The target is a DUF1902 domain-containing protein from Pseudomonadota, and the sequence here may cover just one domain of it. The site spans strands, a helix and nearby loops, and the binder is a nanobody of 123 residues.

Target sequence: MTDLKAFQLEVTYRTEGGHQIFFVAAETGDAAIAALRGHLSLLPESVFKLQRRLSDTEIDLHQIGPGTIFQYL

Starting nanobody: EVQLVESGGGLVQPGGSLRLSCAASGFTFSRHAIGWFRQAPGQEREFVALILVIGGLTNYSDSARGRFTISRDNAKNTVYLQMNSLKPEDTGVYFCAANSNTITRDESTYKYWGQGTQVTVSS

In silico complex, binder last:
């Protein structure tokens, strides 16, 4: 708990040209994907891509806490 | 001064439809997720639906899925809840609420709240 981790994920729709970025608090990239997919399970044919781990500075900047799933703007 | 103002509530027969509106001001609407919650008399307030800022991403409660549609118009700073196939169990006060652009069904995370609009589904 002293070392909160968060990851940048990209979600794209196969039938649309757009993509979306999420910052997700989780222990690992795989756990971040699982958490996000669980909330977006109603989205057909979404592709989830782990892009990177966030720095502690970025976590503080975006006020990411345990359980946070944030859509980056 | 932050304001969220719900409208469109009323009395409707079972099987009917209503469209609720939530007009927002006093904060950067285009940077906030918007949710709808409802509260029946004597019950805890419960999550209905939310919509994120980008891509029309939504999350629905089990009771809303397939019957309700949430949408947003950022140019008008307004969120809508189209409610179809209404049942007596949908009766309650419907509130819109705003939070940072996060996925959450937990009402305690929402920082701005409207005063609510009454929806009554009855013969």
């Amino acid at each position: 708990m002293t070392d909160l981790k968060a990851f940048q994920l990209e979600v794209t729709y196969r039938t649309e040209g757009g993509h979306q970025i999420f910052f997700v608090a989780a222990e690992t990239g795989d756990a971040a994907i699982a958490a996000l997919r669980g909330h977006l399970s109603l989205l057909p044919e979404s592709v989830f891509k782990l892009q990177r781990r966030l720095s502690d500075t970025e976590i503080d900047l975006h006020q990411i806490g345990p359980g946070t799933i944030f859509q980056y703007l | 001064e932050v304001q969220l103002v719900e409208s469109g509530g009323g009395l409707v027969q079972p099987g009917g439809s209503l469209r609720l509106s939530c007009a927002a001001s006093g904060f950067t609407f285009s940077r906030h997720a918007i949710g709808w919650f409802r509260q029946a008399p004597g019950q805890e307030r419960e999550f209905v639906a939310l919509i994120l800022v980008i891509g029309g991403l939504t999350n629905y409660s089990d009771s809303a899925r397939g019957r309700f549609t949430i949408s947003r118009d950022n140019a008008k700073n307004t969120v809508y809840l189209q409610m179809n196939s209404l049942k007596p169990e949908d009766t309650g006060v419907y509130f819109c609420a705003a939070n940072s652009n996060t996925i959450t069904r937990d009402e305690s995370t929402y920082k701005y709240w409207g005063q609510g609009t009454q929806v009554t589904v009855s013969s």

At the start, the nanobody's CDR2 and CDR3 loops meet the target strand that carries I69, F70 and Q71, along with target residues such as Q20, F22 and H39. In CDR1, R31 rests against the target's last residue, L73.

Everything said here about structures and binding comes from computational prediction rather than measurement. Each trial makes one substitution in the reference, meaning the best design so far, and is judged against it.

## Trial 1: position 103

In CDR3, I103 packs against target H39 and I69, and its backbone hydrogen-bonds to that of I69. What follows from I to W at position 103?

Predicted affinity is far lower, and the reference stays. No reliable bound arrangement emerges. Tryptophan is probably too bulky to fit between the target's helix and strand while the backbones remain paired.

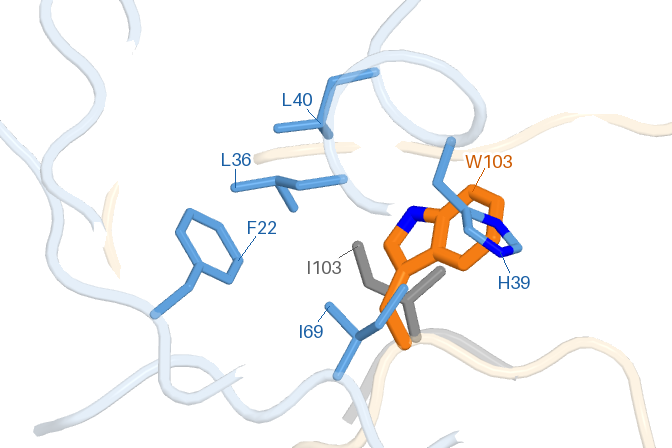
I to W at position 103, overlaid on the reference pose, with the old side chain gray, the new one orange and target residues including H39 and I69 blue. Throughout, dashed lines are the polar contacts of just the one model drawn; the text goes by what most predictions agree on, which may be fewer bonds.

## Trial 2: position 59

The side chain of N59, in CDR2, hydrogen-bonds to the backbone of target H39. How does Y in place of N at position 59 fare?

The substitution is predicted to impair binding and is dropped. The variant cannot be placed on the target with confidence. A long, rigid tyrosine likely cannot put a hydrogen-bond donor where the short amide does.

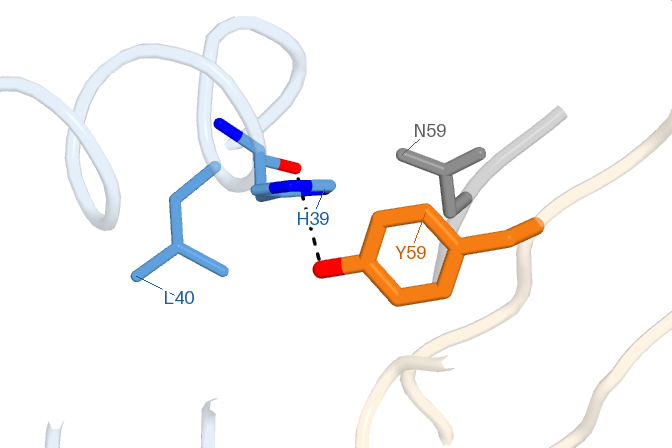
N to Y at position 59, beside target H39 and L40.

## Trial 3: position 52

L52 of CDR2 lies against target F22 and Q71. What does L to D at position 52 do?

It is predicted to impair binding severely, so leucine stays. There is no trustworthy pose to inspect, but aspartate plausibly fails by removing nonpolar surface and pressing a charge, which prefers water, against the target's aromatic ring.

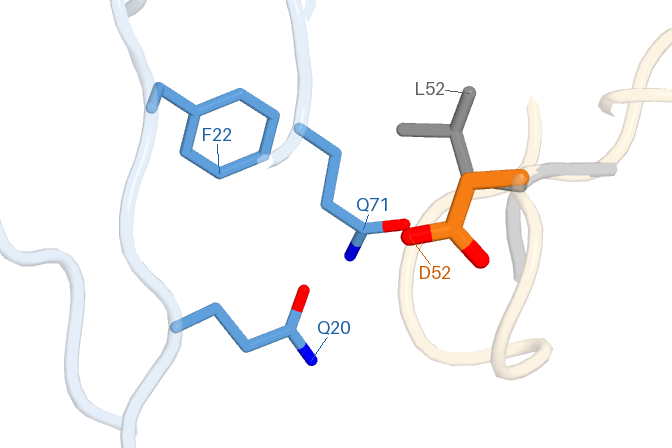
L to D at position 52, overlaid on the reference pose, with target Q20, F22 and Q71.

## Trial 4: position 54

In CDR2, I54 touches target Q20, Q71 and L73, and its backbone hydrogen-bonds to those glutamines. Does I to L at position 54 matter?

Predicted affinity is higher, and this variant becomes the reference. L54 keeps the backbone bond to Q71 and the packing against Q71 and L73, but gives up the contacts with Q20. The contacts alone do not explain the gain; moving the side chain's branch away from the backbone may let the loop settle more comfortably.

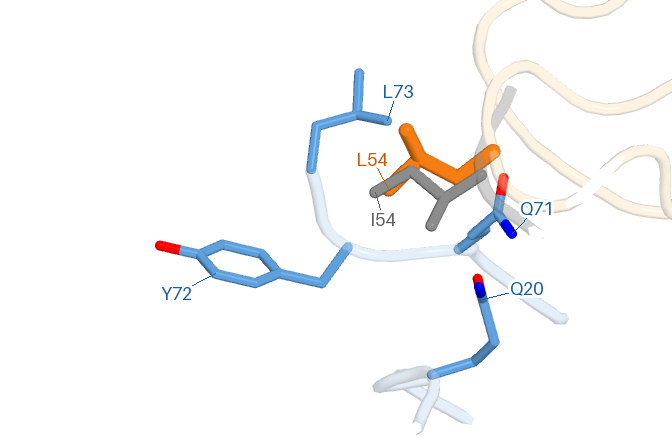
I to L at position 54, with target Q20, Q71, Y72 and L73.

## Trial 5: position 52

The binder's L52 contacts target F22 and Q71. What is the effect of L to V at position 52?

Predicted affinity is much lower, and the reference is unchanged. The bound position becomes uncertain. Valine is nonpolar but shorter, so together with the aspartate result this suggests that the position needs leucine's reach as well as its hydrophobic character.

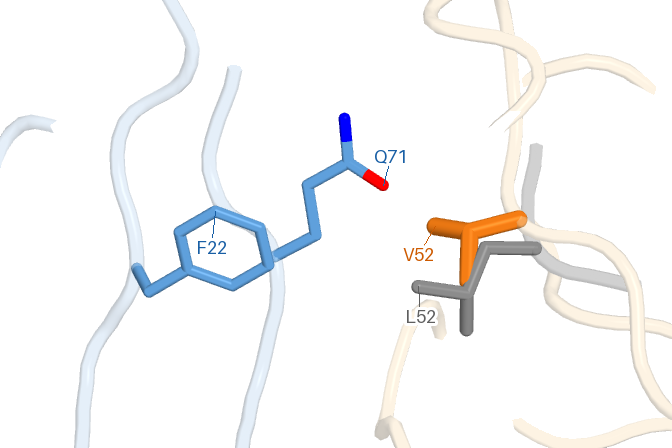
L to V at position 52, near target F22 and Q71.

## Trial 6: position 53

V53 in CDR2 leans on target L73 and hydrogen-bonds through its backbone to target Q71. What happens with V to W at position 53?

This is predicted to impair binding greatly, and valine is retained. No convincing complex is modelled. The large ring system may push the loop away from the strand, which would also cost the backbone bond.

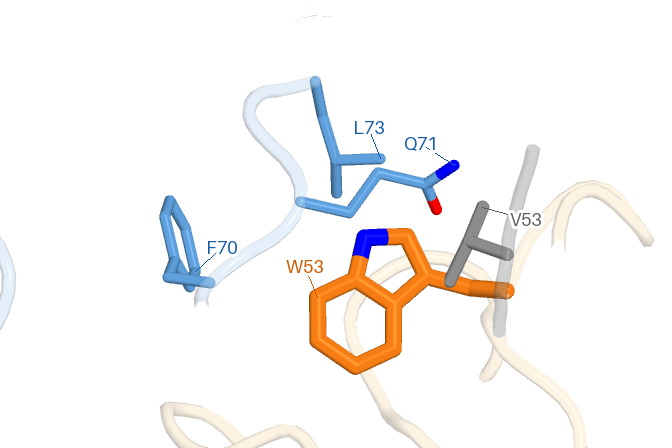
V to W at position 53, overlaid on the reference pose, with target F70, Q71 and L73.

## Trial 7: position 55

G55 of CDR2 only grazes target Q20. How does the design respond to G to L at position 55?

Its predicted affinity is far lower, so glycine stays. The variant has no dependable pose. Glycine can adopt backbone angles that other residues resist, so leucine may distort the turn, or it may simply lack room.

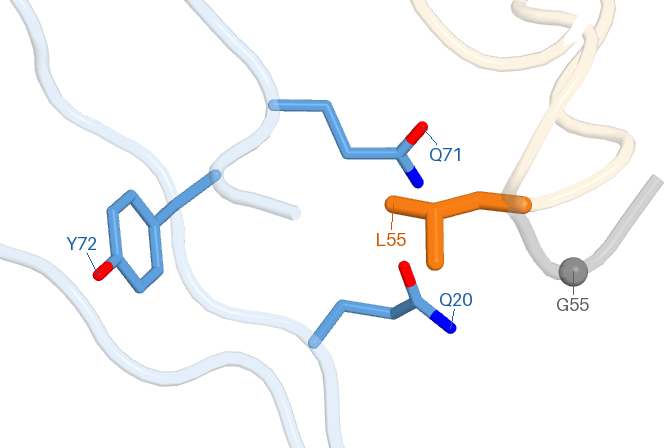
G to L at position 55, overlaid on the reference pose, with target Q20, Q71 and Y72.

## Trial 8: position 54

The binder's L54 packs against target Q71 and L73, with a backbone bond to Q71. What comes of L to S at position 54?

Serine is predicted to impair binding sharply and is not kept. How the variant would sit is unclear. Serine has the same backbone groups to offer, so the likely loss is the nonpolar surface that covers target L73.

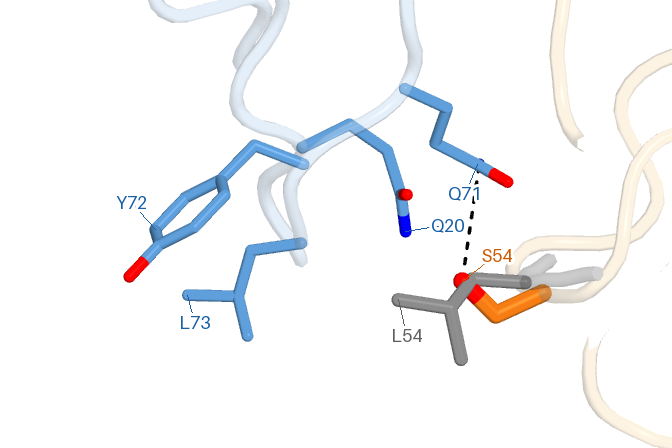
L to S at position 54, with target Q20, Q71, Y72 and L73.

## Trial 9: position 102

In CDR3, T102 sits against target I69 and F70. What does T to M at position 102 bring?

The substitution is predicted to improve binding, and it joins L54 in the reference. M102 still meets F70 and now touches target T68 instead of I69. Its longer, flexible side chain probably lies along this surface better than the short, branched threonine.

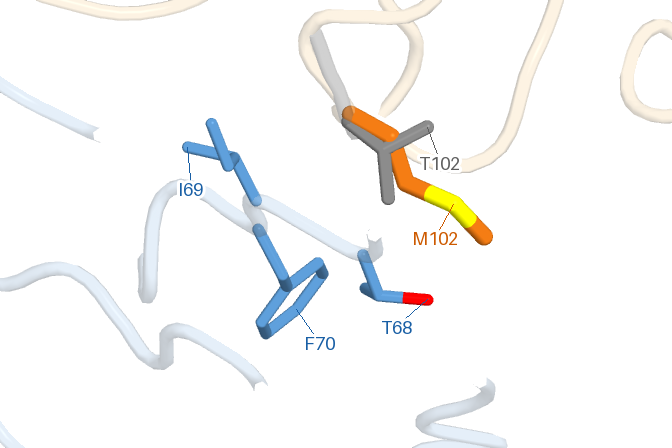
T to M at position 102, with target T68, I69 and F70.

## Trial 10: position 59

The binder's N59 hydrogen-bonds to the backbone of target H39. How does N to D at position 59 compare?

Predicted affinity is lower, and asparagine remains. D59 loses the bond and hardly reaches H39. New packing elsewhere, of binder L57 on target L43 and binder N101 on target L73, does not compensate. Aspartate resembles asparagine in shape but lacks its donor group, so this and the tyrosine result point to a need for a donor at a particular distance.

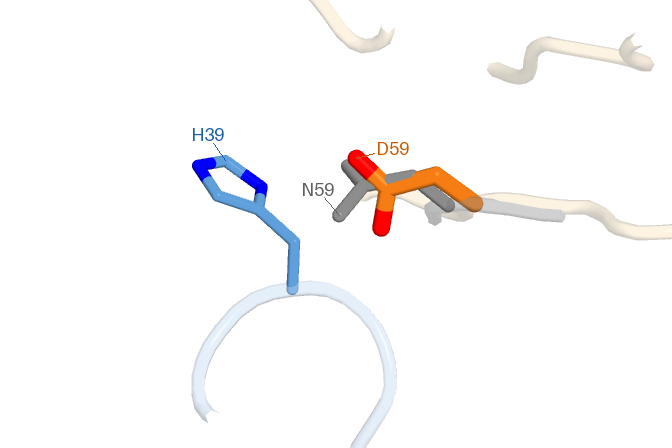
N to D at position 59, next to target H39.

## Trial 11: position 100

S100 in CDR3 makes only glancing contact with target F70. Does S to G at position 100 make a difference?

It is predicted to impair binding and is set aside. G100 is just as marginal a contact, but binder L52 leaves target F22, binder N59 loses its bond to target H39, and binder I103 no longer touches target L40. Serine may support a loop shape that positions the wider interface, which a flexible glycine would loosen.

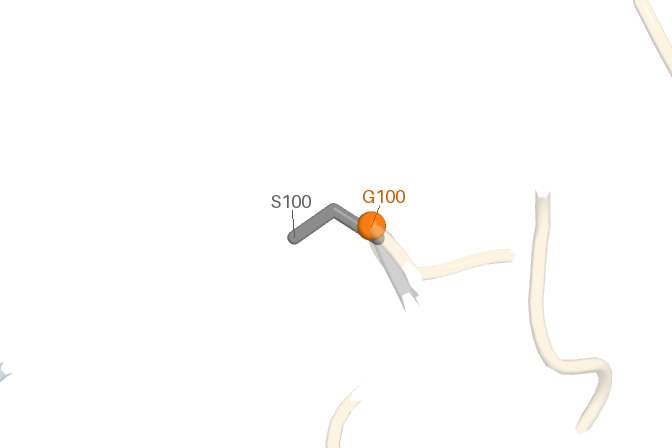
S to G at position 100, with no target residue near enough to be drawn.

## Trial 12: position 102

The binder's M102 rests on target T68 and F70. What results from M to R at position 102?

With arginine, predicted affinity is higher, and the reference now carries L54 and R102. R102 preserves that packing and adds hydrogen bonds to the backbone of target H62 and Q63, while binder N101 gains contact with target F70. Arginine's long stem likely stands in for methionine while its tip donates to backbone carbonyls farther away.

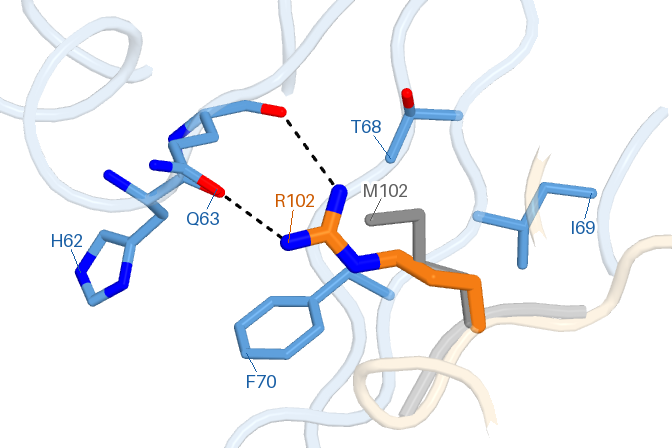
M to R at position 102, with target H62, Q63, T68 and F70.

## Trial 13: position 101

N101 of CDR3 packs against target F70 and L73. Its backbone pairs with that of target Q71, and its side chain hydrogen-bonds to Q71 as well. What is the outcome of N to G at position 101?

Predicted affinity is far lower, leaving the reference as it is. No pose can be assigned with confidence. Glycine removes the side chain's bonds and packing, and its flexibility may weaken the backbone pairing too.

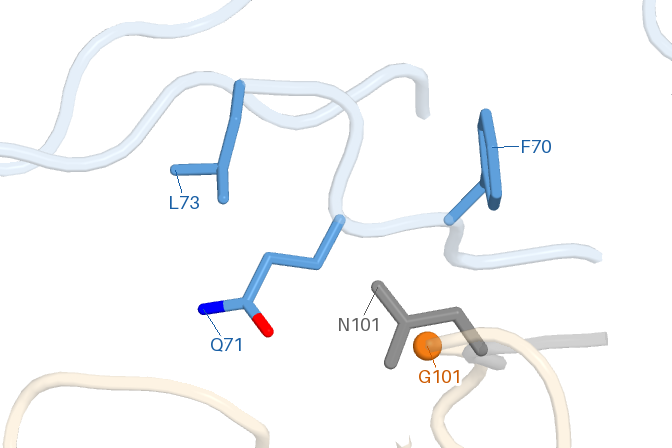
N to G at position 101, with target F70, Q71 and L73.

## Trial 14: position 54

The binder's L54 touches target Q71 and L73 and bonds to Q71 through its backbone. Where does L to Y at position 54 lead?

Predicted affinity is essentially unchanged, so the reference keeps leucine. Y54 makes the same contacts, although binder R31 and V53 lose their packing against target L73. The position seems to tolerate a larger side chain with ample nonpolar surface, and any benefit from the ring may be offset by those losses.

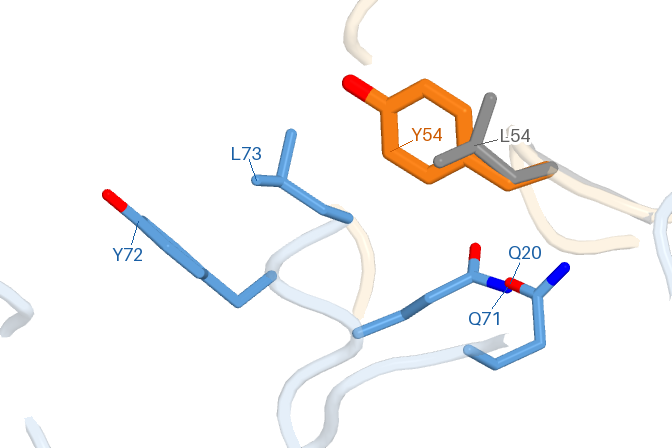
L to Y at position 54, with target Q20, Q71, Y72 and L73.

## Trial 15: position 57

In the reference, L57 of CDR2 lies against target Q20 and F22. How does L to N at position 57 turn out?

Asparagine is predicted to impair binding and is not carried forward. N57 hydrogen-bonds to target Y13 and Q20 and touches target L40, but no longer covers F22, and binder N101 loses contact with target F70. The new bonds probably do little more than replace bonds to water, too little to pay for the lost packing.

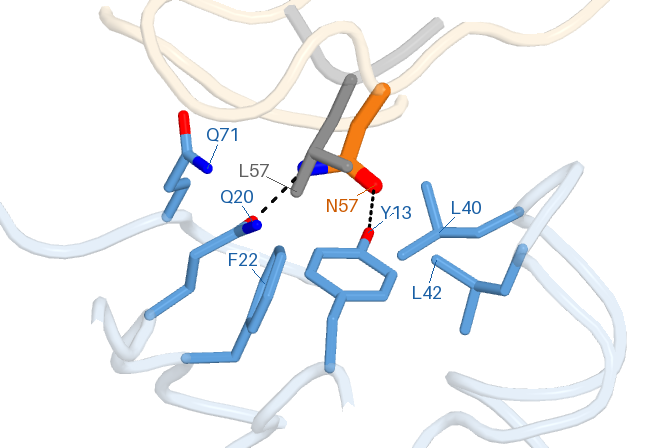
L to N at position 57, with target Y13, Q20, F22 and L40.

## Trial 16: position 102

The binder's R102 bonds to the backbone of target H62 and Q63 and lies across target T68 and F70. What does R to H at position 102 do?

Predicted affinity is much lower, and arginine stays. H102 still bonds to H62 and Q63 and touches F70, but it trades T68 for target I69. Elsewhere, binder L52 parts from target F22 and binder I103 from target L40. The shorter histidine may reach the same partners only by shifting the nanobody, and losing arginine's positive charge could also contribute.

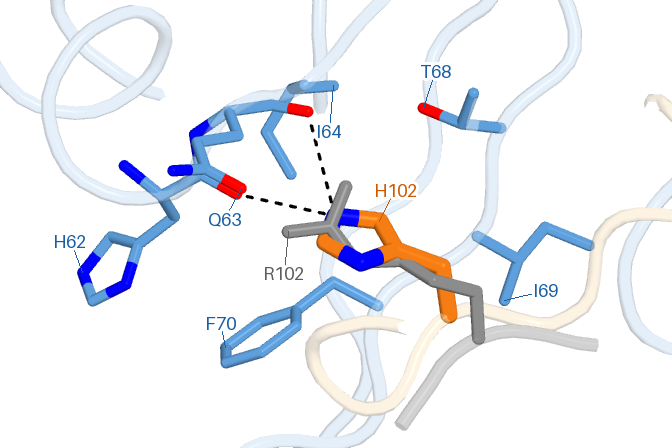
R to H at position 102, with target H62, Q63, T68, I69 and F70.

## What the target wants

The best design overall combines I to L at position 54 with T to R at position 102. Its predicted affinity is far higher than that of the start, and its interface is modelled with confidence.

Final nanobody: EVQLVESGGGLVQPGGSLRLSCAASGFTFSRHAIGWFRQAPGQEREFVALILVLGGLTNYSDSARGRFTISRDNAKNTVYLQMNSLKPEDTGVYFCAANSNRITRDESTYKYWGQGTQVTVSS

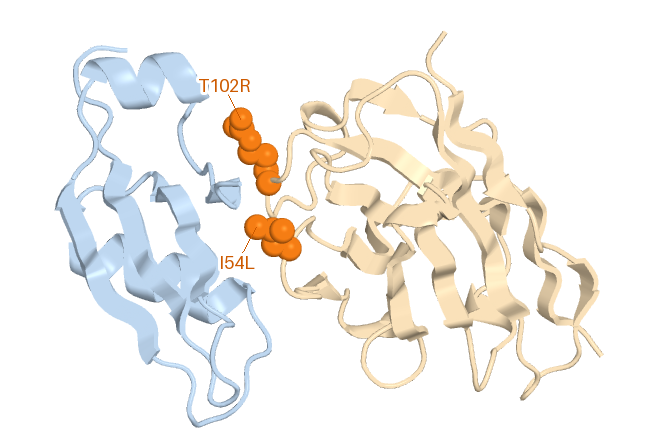
The whole final complex, with the target pale blue, the binder pale orange and the side chains that differ from the start as orange spheres.

The predictions favor a binder that holds the target strand from I69 to Q71 with backbone hydrogen bonds from positions 53, 54, 101 and 103. In CDR3, they favor asparagine at 101 for its bonds to target Q71, and isoleucine over bulky tryptophan at 103. Position 102 does best with arginine, long enough to pack on target T68 and F70 and still bond to the backbone of H62 and Q63.

In CDR2, the preference is for fitted nonpolar side chains: leucine at 52 and 57 against target F22, and valine at 53 with leucine or tyrosine at 54 against target L73. Position 59 is best served by a short donor, asparagine, for the backbone of target H39.

The predictions argue against small polar or charged residues at those nonpolar contacts, a shorter side chain at 52, tryptophan at 53 and histidine at 102. They also favor keeping the binder's G55 and S100, which make little contact but may shape the loops that carry the interface.